# A helical minibinder against the cDENN domain of DENN domain-containing protein 10

The target was the cDENN domain of human DENN domain-containing protein 10. Its binding site was a largely helical surface, rich in nonpolar side chains and bordered by strands and loops.

Target sequence: QFGMETVILHTALMLKKRIVVYHPKIEAVQEFTRTLPALVWHRQDWTILHSYVHLNADELEALQMCTGYVAGFVDLEVSNRPDLYDVFVNLAESEITIAPLAKEAMAMGKLHKEMGQLIVQSAEDPEKSESHVIQ

The starting design, a 64-residue minibinder, laid two helices across this site.

Starting sequence: DDIRRLVRRLIRTAEMAIRFVERYRARGGLSDEERREIEFYLQFYRALLAQFQALKNRLYPEDN

In silico complex, binder last:
């Protein structure tokens, strides 16, 4: 379900969900997270971007007031706080996961579901249609 | 390098989404509401593609 993880991140950005981004190197976290708010083309809503957040009560309190954001962390312990995210992006492992409690909230309408299924199917069998073009 | 793989996957996903939505639009028979939704998805995924490509160019300029 390799392609499904990336569809999940695209969906979370579209639906303005809570996205937590992790990498142990602060520069990687900041570079990745700073690009994401422009992706929702609501650039006037920059309050949703927290390119580097410390895992402590004061900074987390600000996030807990929000229903959507992109927040960057360098402490992997944030993954153990699924109350802080709908989607978790682990840059160090190239992994994207949905928080257990967010699964139903990430449900999409018919068109997006069909698109996601097609993308996943193409990723599972890429050698005939996608991969050979890259050569 | 794990970041490189993820960014490439995000780009491919956006490209495939654009192609899917363009084909869906070309079929016709859509209500006015459905057409507006389609245009929103295209605008969204085209913006995503541009931004992920820009991110890739910043992180991995040697790959261009």
């Amino acid at each position: 379900q390799f392609g499904m993880e990336t569809v999940i991140l695209h969906t979370a950005l579209m639906l303005k969900k809570r996205i937590v981004v992790y990498h142990p190197k602060i520069e990687a976290v900041q570079e990745f997270t700073r690009t994401l708010p422009a992706l929702v083309w609501h650039r006037q809503d920059w309050t949703i971007l927290h390119s580097y957040v410390h895992l402590n009560a004061d900074e987390l309190e600000a996030l807990q007031m929000c229903t959507g954001y992109v927040a960057g962390f360098v402490d992997l312990e944030v993954s153990n706080r699924p109350d802080l995210y709908d989607v978790f992006v682990n840059l160090a492992e190239s992994e994207i996961t949905i928080a257990p409690l967010a699964k139903e909230a990430m449900a999409m309408g018919k068109l997006h579901k069909e698109m996601g299924q097609l993308i996943v199917q193409s990723a599972e069998d890429p050698e005939k249609s996608e991969s050979h073009v890259i050569q | 390098d794990d970041i490189r793989r993820l960014v490439r996957r995000l780009i491919r996903t956006a490209e495939m989404a654009i192609r899917f939505v363009e084909r869906y639009r070309a079929r016709g028979g859509l209500s006015d509401e459905e057409r507006r939704e389609i245009e929103f998805y295209l605008q969204f995924y085209r913006a995503l593609l541009a931004q992920f490509q820009a991110l890739k160019n910043r992180l991995y300029p040697e790959d261009n």

Every structure and effect described here was computed by modelling the complex and rating its interface; none was measured. Each candidate was made from the running best, initially the starting design, and compared with it.

## E15R/Q51A

The E15R/Q51A candidate was predicted to be neutral and was not kept. Binder position 15 made no lasting contact with either charge. Gln51 had rested on target Ala38 and Leu39, whereas alanine only grazed Thr35 and Leu39, suggesting that the glutamine's packing was dispensable.

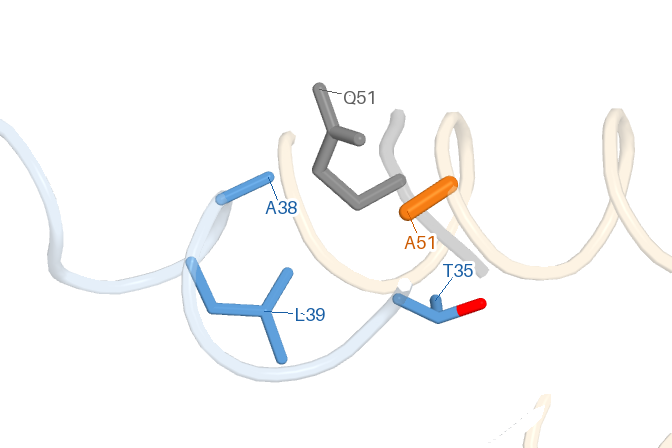
Q51A, with the old side chain in gray, the new one in orange, and target Thr35, Ala38 and Leu39 in blue. Throughout, dashed lines are the polar contacts of just the one model drawn; the description keeps to bonds found in a majority of the models.

## D2Y/L48W/L55Q

D2Y/L48W/L55Q scored far below the running best. Binder Asp2 had lain along target Ala92 to Ser94, Leu48 on target His10 and Leu39, and Leu55 on target Phe32. The edited binder could not be placed reliably, so crowding by the new rings and loss of nonpolar packing at position 55 remained conjectures.

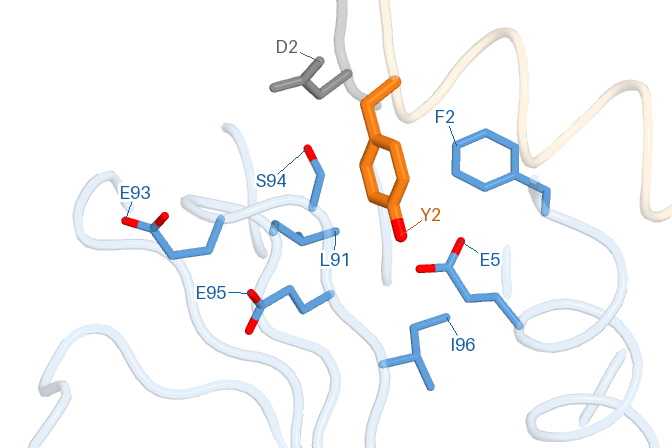
D2Y beside target Phe2, Glu5, Glu93 and Ser94.

## L6T/A17I/F40Y/L48D

L6T/A17I/F40Y/L48D was expected to reduce affinity sharply. All four original side chains had packed against the target, including Leu6 on target Ser94 and Ile96. No dependable pose emerged. Burying an aspartate beside target Leu39 could have been costly, but this could not be separated from the other edits.

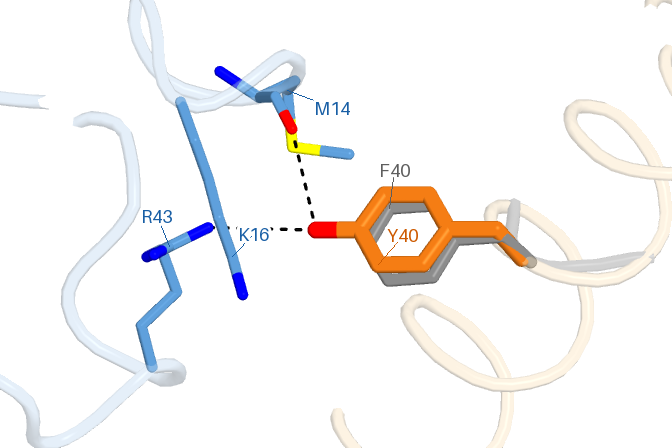
F40Y near target Met14, Lys16 and Arg43, with the old binder laid onto the new pose.

## D2G/Q43R

The D2G/Q43R pair was predicted to be deleterious. Glycine kept the backbone hydrogen bond to target Ser94 and removed a like-charge approach to Glu93, but surrendered the aspartate's packing. Binder Arg43 reached target Trp41, where glutamine had made no steady contact. The pose shifted and binder Leu10 left target Leu9 and His10, perhaps outweighing the gains.

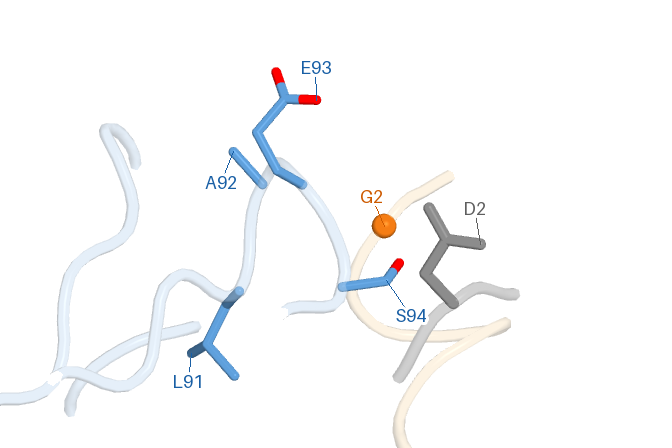
D2G beside target Leu91, Ala92, Glu93 and Ser94.

## F52Y/L55D/L59I

A large loss of affinity was predicted for F52Y/L55D/L59I. Binder Phe52 had contacted target His10 and Leu36, while the two leucines had covered target Phe32 and Glu31. The new arrangement was too uncertain to interpret, although aspartate at position 55 would plausibly suit neither that aromatic ring nor the neighbouring acid.

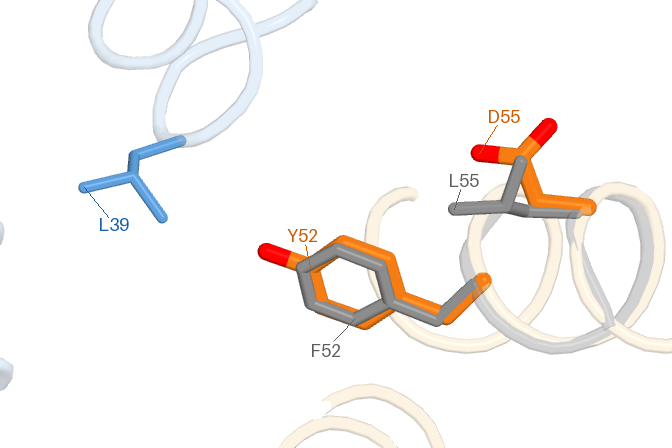
F52Y and L55D with target Leu39, the old binder superimposed on the new pose.

## F40I/A47N

F40I/A47N scored below the running best. Binder Asn47 formed a hydrogen bond to the backbone of target Ala38, where alanine had merely brushed Leu39. However, binder Phe40 had packed against target Met14 and Trp41, and isoleucine scarcely reached Met14. The new polar contact apparently did not repay the lost aromatic surface.

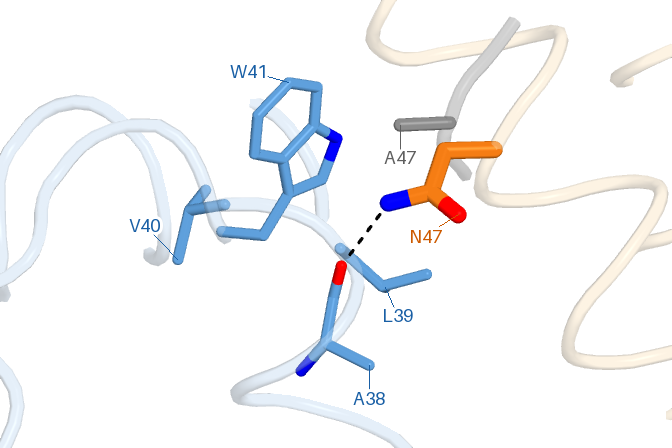
A47N beside target Ala38, Leu39, Val40 and Trp41.

## L6F/R9F

L6F/R9F was predicted to be strongly deleterious. Binder Leu6 had fitted against target Ser94 and Ile96, and Arg9 had lain on target Phe2 while bonding to the Ser94 backbone. A phenyl side chain cannot donate that hydrogen bond, and the rings may have been too broad, but no trustworthy pose was available to confirm either explanation.

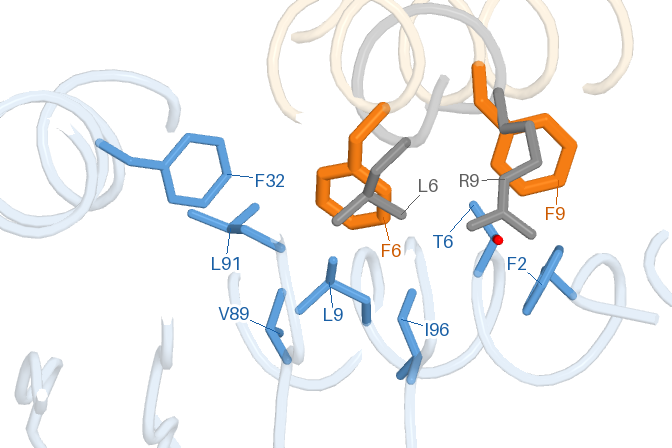
L6F and R9F among target Phe2, Thr6, Phe32 and Ile96.

## I3S/T13I/L48S/L55H

The I3S/T13I/L48S/L55H candidate scored far below the running best, and its placement was unresolved. Three nonpolar contact residues became polar, including Ile3, which had touched target His23 and Leu91. T13I did the reverse, removing the hydroxyl from a residue that had hydrogen-bonded to target Thr6. Either kind of mismatch could have contributed.

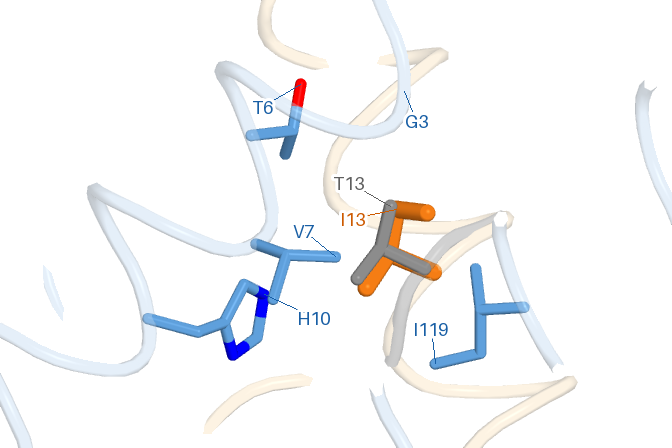
T13I among target Thr6, Val7, His10 and Ile119.

## D2G/Q43R/L48A/L59V

D2G/Q43R/L48A/L59V was expected to reduce affinity slightly. Binder Gly2 again retained only its bond to target Ser94, and Arg43 just skimmed target His42. Ala48 kept target Leu39 but lost His10, while Val59 largely withdrew from target Glu31. This modest thinning of contacts was consistent with a modest penalty.

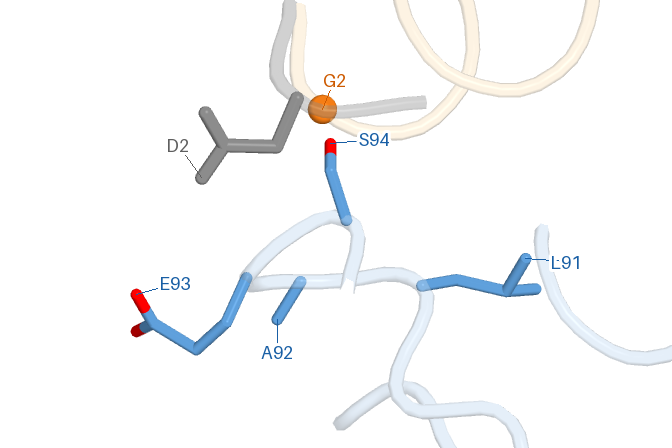
D2G alongside target Leu91 to Ser94.

## Y24R/L48A

Y24R/L48A was predicted to be deleterious. Binder Tyr24 had packed against target Leu111, whereas arginine found no steady partner. Ala48 again held target Leu39 without reaching His10. Both edits thus removed packing, and their shares of the penalty could not be assigned.

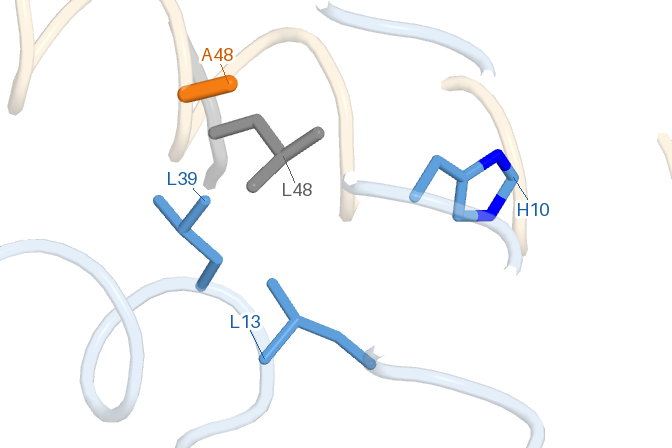
L48A near target His10, Leu13 and Leu39.

## D2G/I3M/L48A/Q51A

D2G/I3M/L48A/Q51A was predicted to be beneficial and became the running best. Binder Ile3 had touched target His23 and Leu91; the longer, unbranched methionine lay against Ala28, Phe32 and Leu91, with a backbone-to-backbone hydrogen bond to Leu91. Gly2 removed the acid near target Glu93. The two alanines made lighter contacts than their predecessors, while binder Phe44 gained target His10 and Leu39.

The other three edits had already appeared in neutral or lower-scoring candidates, making methionine's fit an attractive explanation, although no variant isolated it.

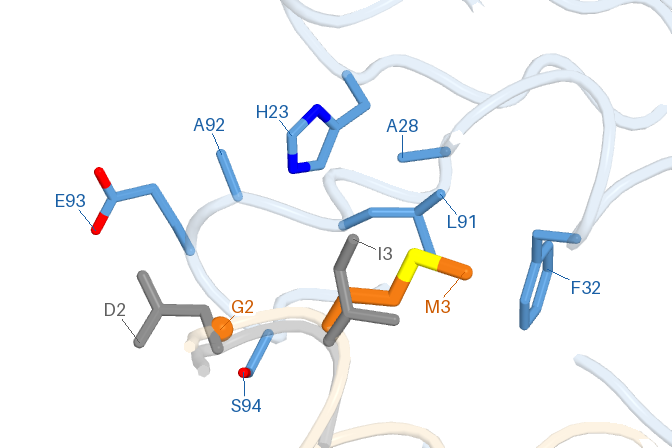
D2G and I3M with target His23, Ala28, Phe32, Leu91 and Ser94.

## E15R/V21F

Added to that design, E15R/V21F was expected to enhance affinity, and both edits were carried forward. Binder Val21 had hardly reached target Met115, but phenylalanine covered both Leu111 and Met115. Arg15 touched target Gln135, where glutamate had lacked a partner. Since E15R had earlier been part of a neutral pair, added nonpolar burial by the ring seemed the likelier cause, though this was unproven.

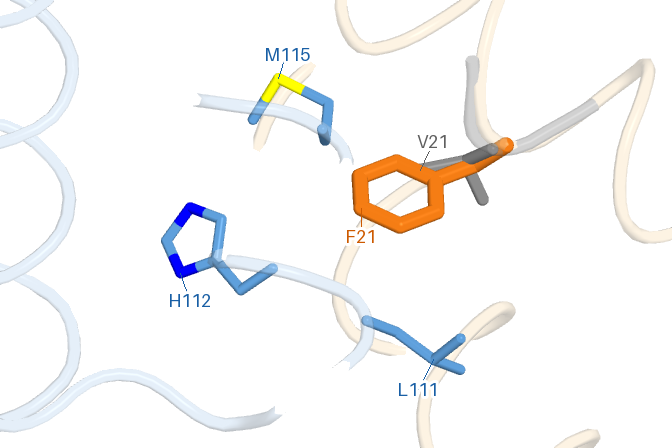
V21F beside target Leu111, His112 and Met115.

## M3W/I11H/A17M/F20V

M3W/I11H/A17M/F20V was predicted, with some doubt, to be deleterious. Binder Trp3 gained target His23 and Glu31 but lost Phe32, and position 11 stayed out of contact. Met17 extended to target Gly116 and Ile119, while Val20 gave up target Glu114 and Leu118 for other neighbours. The pose shifted and binder Thr13 lost its bond to target Thr6, suggesting that the new contacts came at the expense of the existing fit.

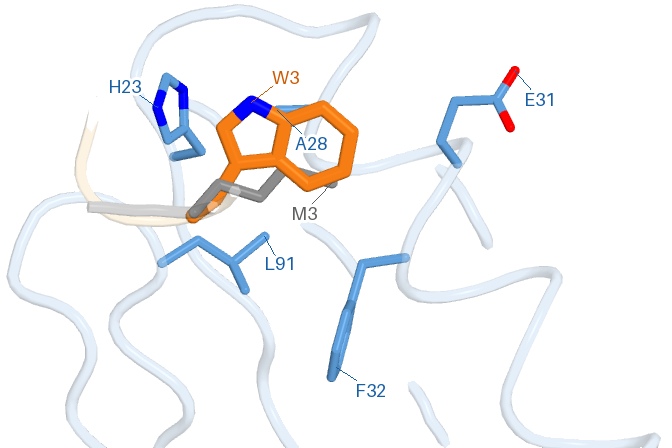
M3W among target His23, Ala28, Glu31, Phe32 and Leu91.

## Y24V/E37F/L55H

Y24V/E37F/L55H scored far below the running best. Binder Tyr24 and Glu37 had both leaned on target Leu111; valine scarcely did so, and phenylalanine had no stable contact. His55 kept target Glu31 but exchanged Phe32 and Thr35 for Leu39. Weaker packing at both ends of the interface may have accounted for the drop.

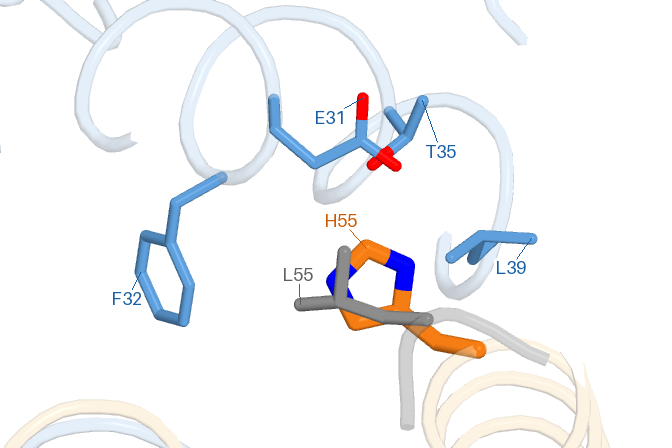
L55H with target Glu31, Phe32, Thr35 and Leu39.

## M3V/R15Y/L55Y

The prediction for M3V/R15Y/L55Y was neutral, leaving the running best unchanged. Binder Val3 lost target Ala28 and Phe32 but kept its packing and backbone bond with Leu91. Tyr15 let go of target Gln135. Tyr55 preserved leucine's contacts with target Glu31, Phe32 and Thr35, suggesting that a ring was acceptable there if it still covered that patch.

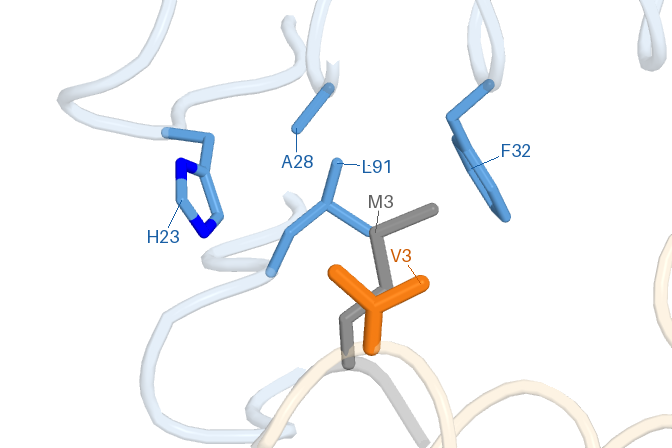
M3V near target His23, Ala28, Phe32 and Leu91.

## R9K/R15T/F21D/E37F

R9K/R15T/F21D/E37F was expected to reduce affinity greatly. Binder Lys9 retained arginine's contact with target Phe2 and salt bridge to Glu5, but not its hydrogen bonds to Ser94. In a shifted pose, Thr15 lost target Gln135 and Phe37 lay on target Leu111 and His112. Asp21 gave up the ring's packing on target Leu111 and Met115, and a charge facing this nonpolar patch was a likely liability.

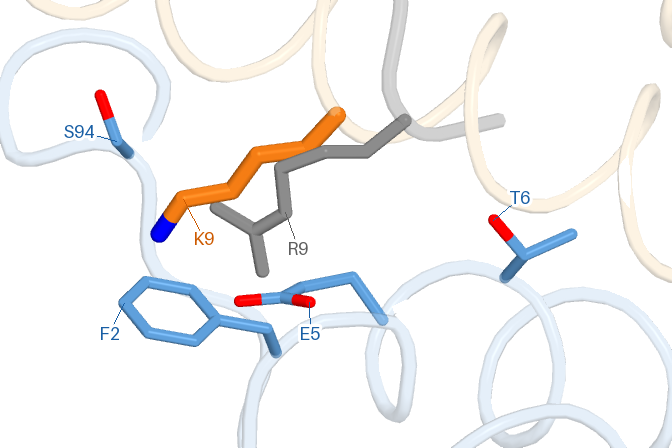
R9K beside target Phe2, Glu5, Thr6 and Ser94.

## R9V/A48H/A51F/F52M

R9V/A48H/A51F/F52M scored below the running best. Binder Val9 kept target Phe2 but lost the polar links to Glu5 and Ser94. His48 traded target Leu39 for a hydrogen bond to His10, Phe51 filled out alanine's faint contacts with target Thr35, Ala38 and Leu39, and Met52 left target His10, Leu36 and Leu39. The gains apparently failed to offset the losses.

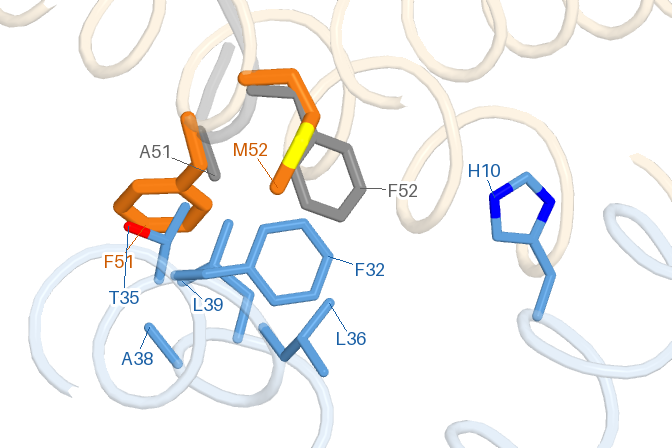
F52M and A51F with target His10, Phe32, Thr35 and Leu39.

## R5Q/T13F/R19I/Y45S

A strongly deleterious effect was predicted for R5Q/T13F/R19I/Y45S. Binder Gln5 loosened the contact with target Ser94, while Ile19 found target His132 and Val133. Phe13 added target Met115 but lost the hydrogen bond to Thr6. Ser45 bonded to target His10 but forfeited tyrosine's packing on His10, Met14 and Met115 and its bond to His112. These central losses plausibly outweighed the added contacts.

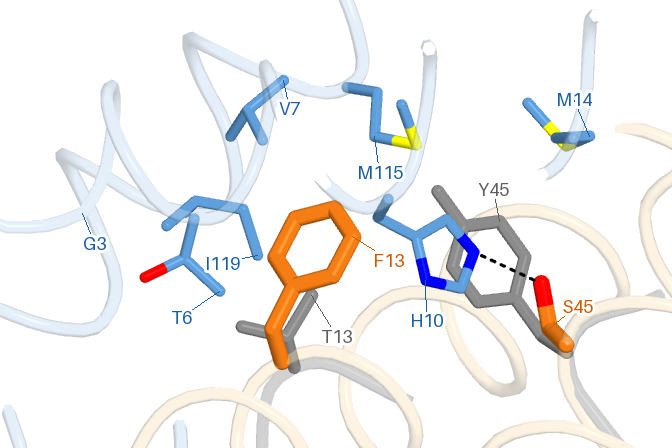
T13F and Y45S among target Thr6, His10, Met14 and Met115.

## R12A/Y24R/F52E

R12A/Y24R/F52E scored above the running best and replaced it. Ala12 removed only glancing contacts, and Arg24 retained little of tyrosine's packing on target Leu111. Binder Phe52 had touched target His10, Phe32, Leu36 and Leu39; glutamate instead hydrogen-bonded to His10. A carboxylate is a good acceptor for an imidazole, and Y24R had earlier belonged to a deleterious pair, so this bond was a plausible, though not isolated, source of the gain.

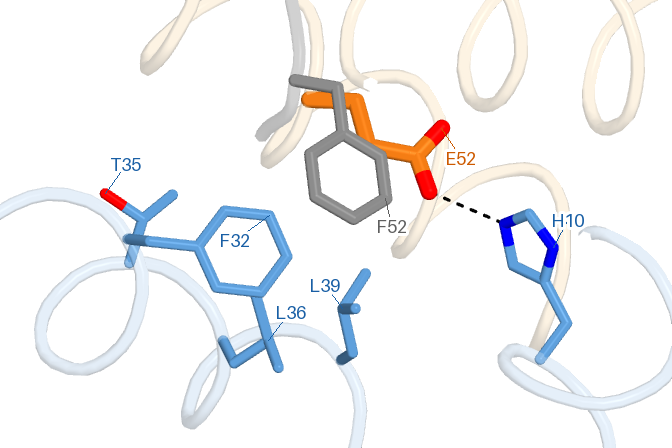
F52E with target His10, Phe32, Leu36 and Leu39.

## The resulting design

The best design overall carried D2G/I3M/R12A/E15R/V21F/Y24R/L48A/Q51A/F52E. It scored far above the start, and its interface was predicted with confidence.

Final sequence: DGMRRLVRRLIATARMAIRFFERRRARGGLSDEERREIEFYLQFYRAALAAEQALKNRLYPEDN

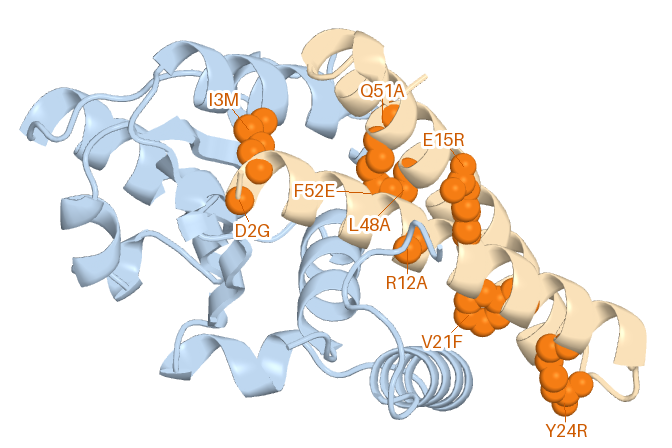
The whole final complex, with the target pale blue, the binder pale orange, and side chains that differ from the start as orange spheres.

## What the target wants from a binder

The predictions favored nonpolar packing around a few well-placed hydrogen bonds. On the first helix, binder Met3 and Leu6 supplied aliphatic contacts to target Leu91 and Ile96, with valine tolerated at position 3 in one combination. Binder Leu10 covered target Leu9, His10 and Phe32, and the small, polar Thr13 bonded to target Thr6. Binder Phe20 and Phe21 spread aromatic surface over target Leu111, Met115 and Leu118.

On the second helix, the favored design set aromatic residues at positions 40, 41, 44 and 45 around target Met14, with Tyr45 also bonding to target His112. Alanine sufficed at binder positions 48 and 51, glutamate at 52 partnered target His10, and leucine or tyrosine at 55 covered target Phe32.

The predictions disfavored candidates that replaced binder Leu6, Arg9 or Thr13, removed the rings at 21, 40 or 45, placed bulky or polar residues at 48, or put glutamine, aspartate or histidine at 55. Because every candidate combined edits, these preferences were best supported as combinations and remained inferences for any single position.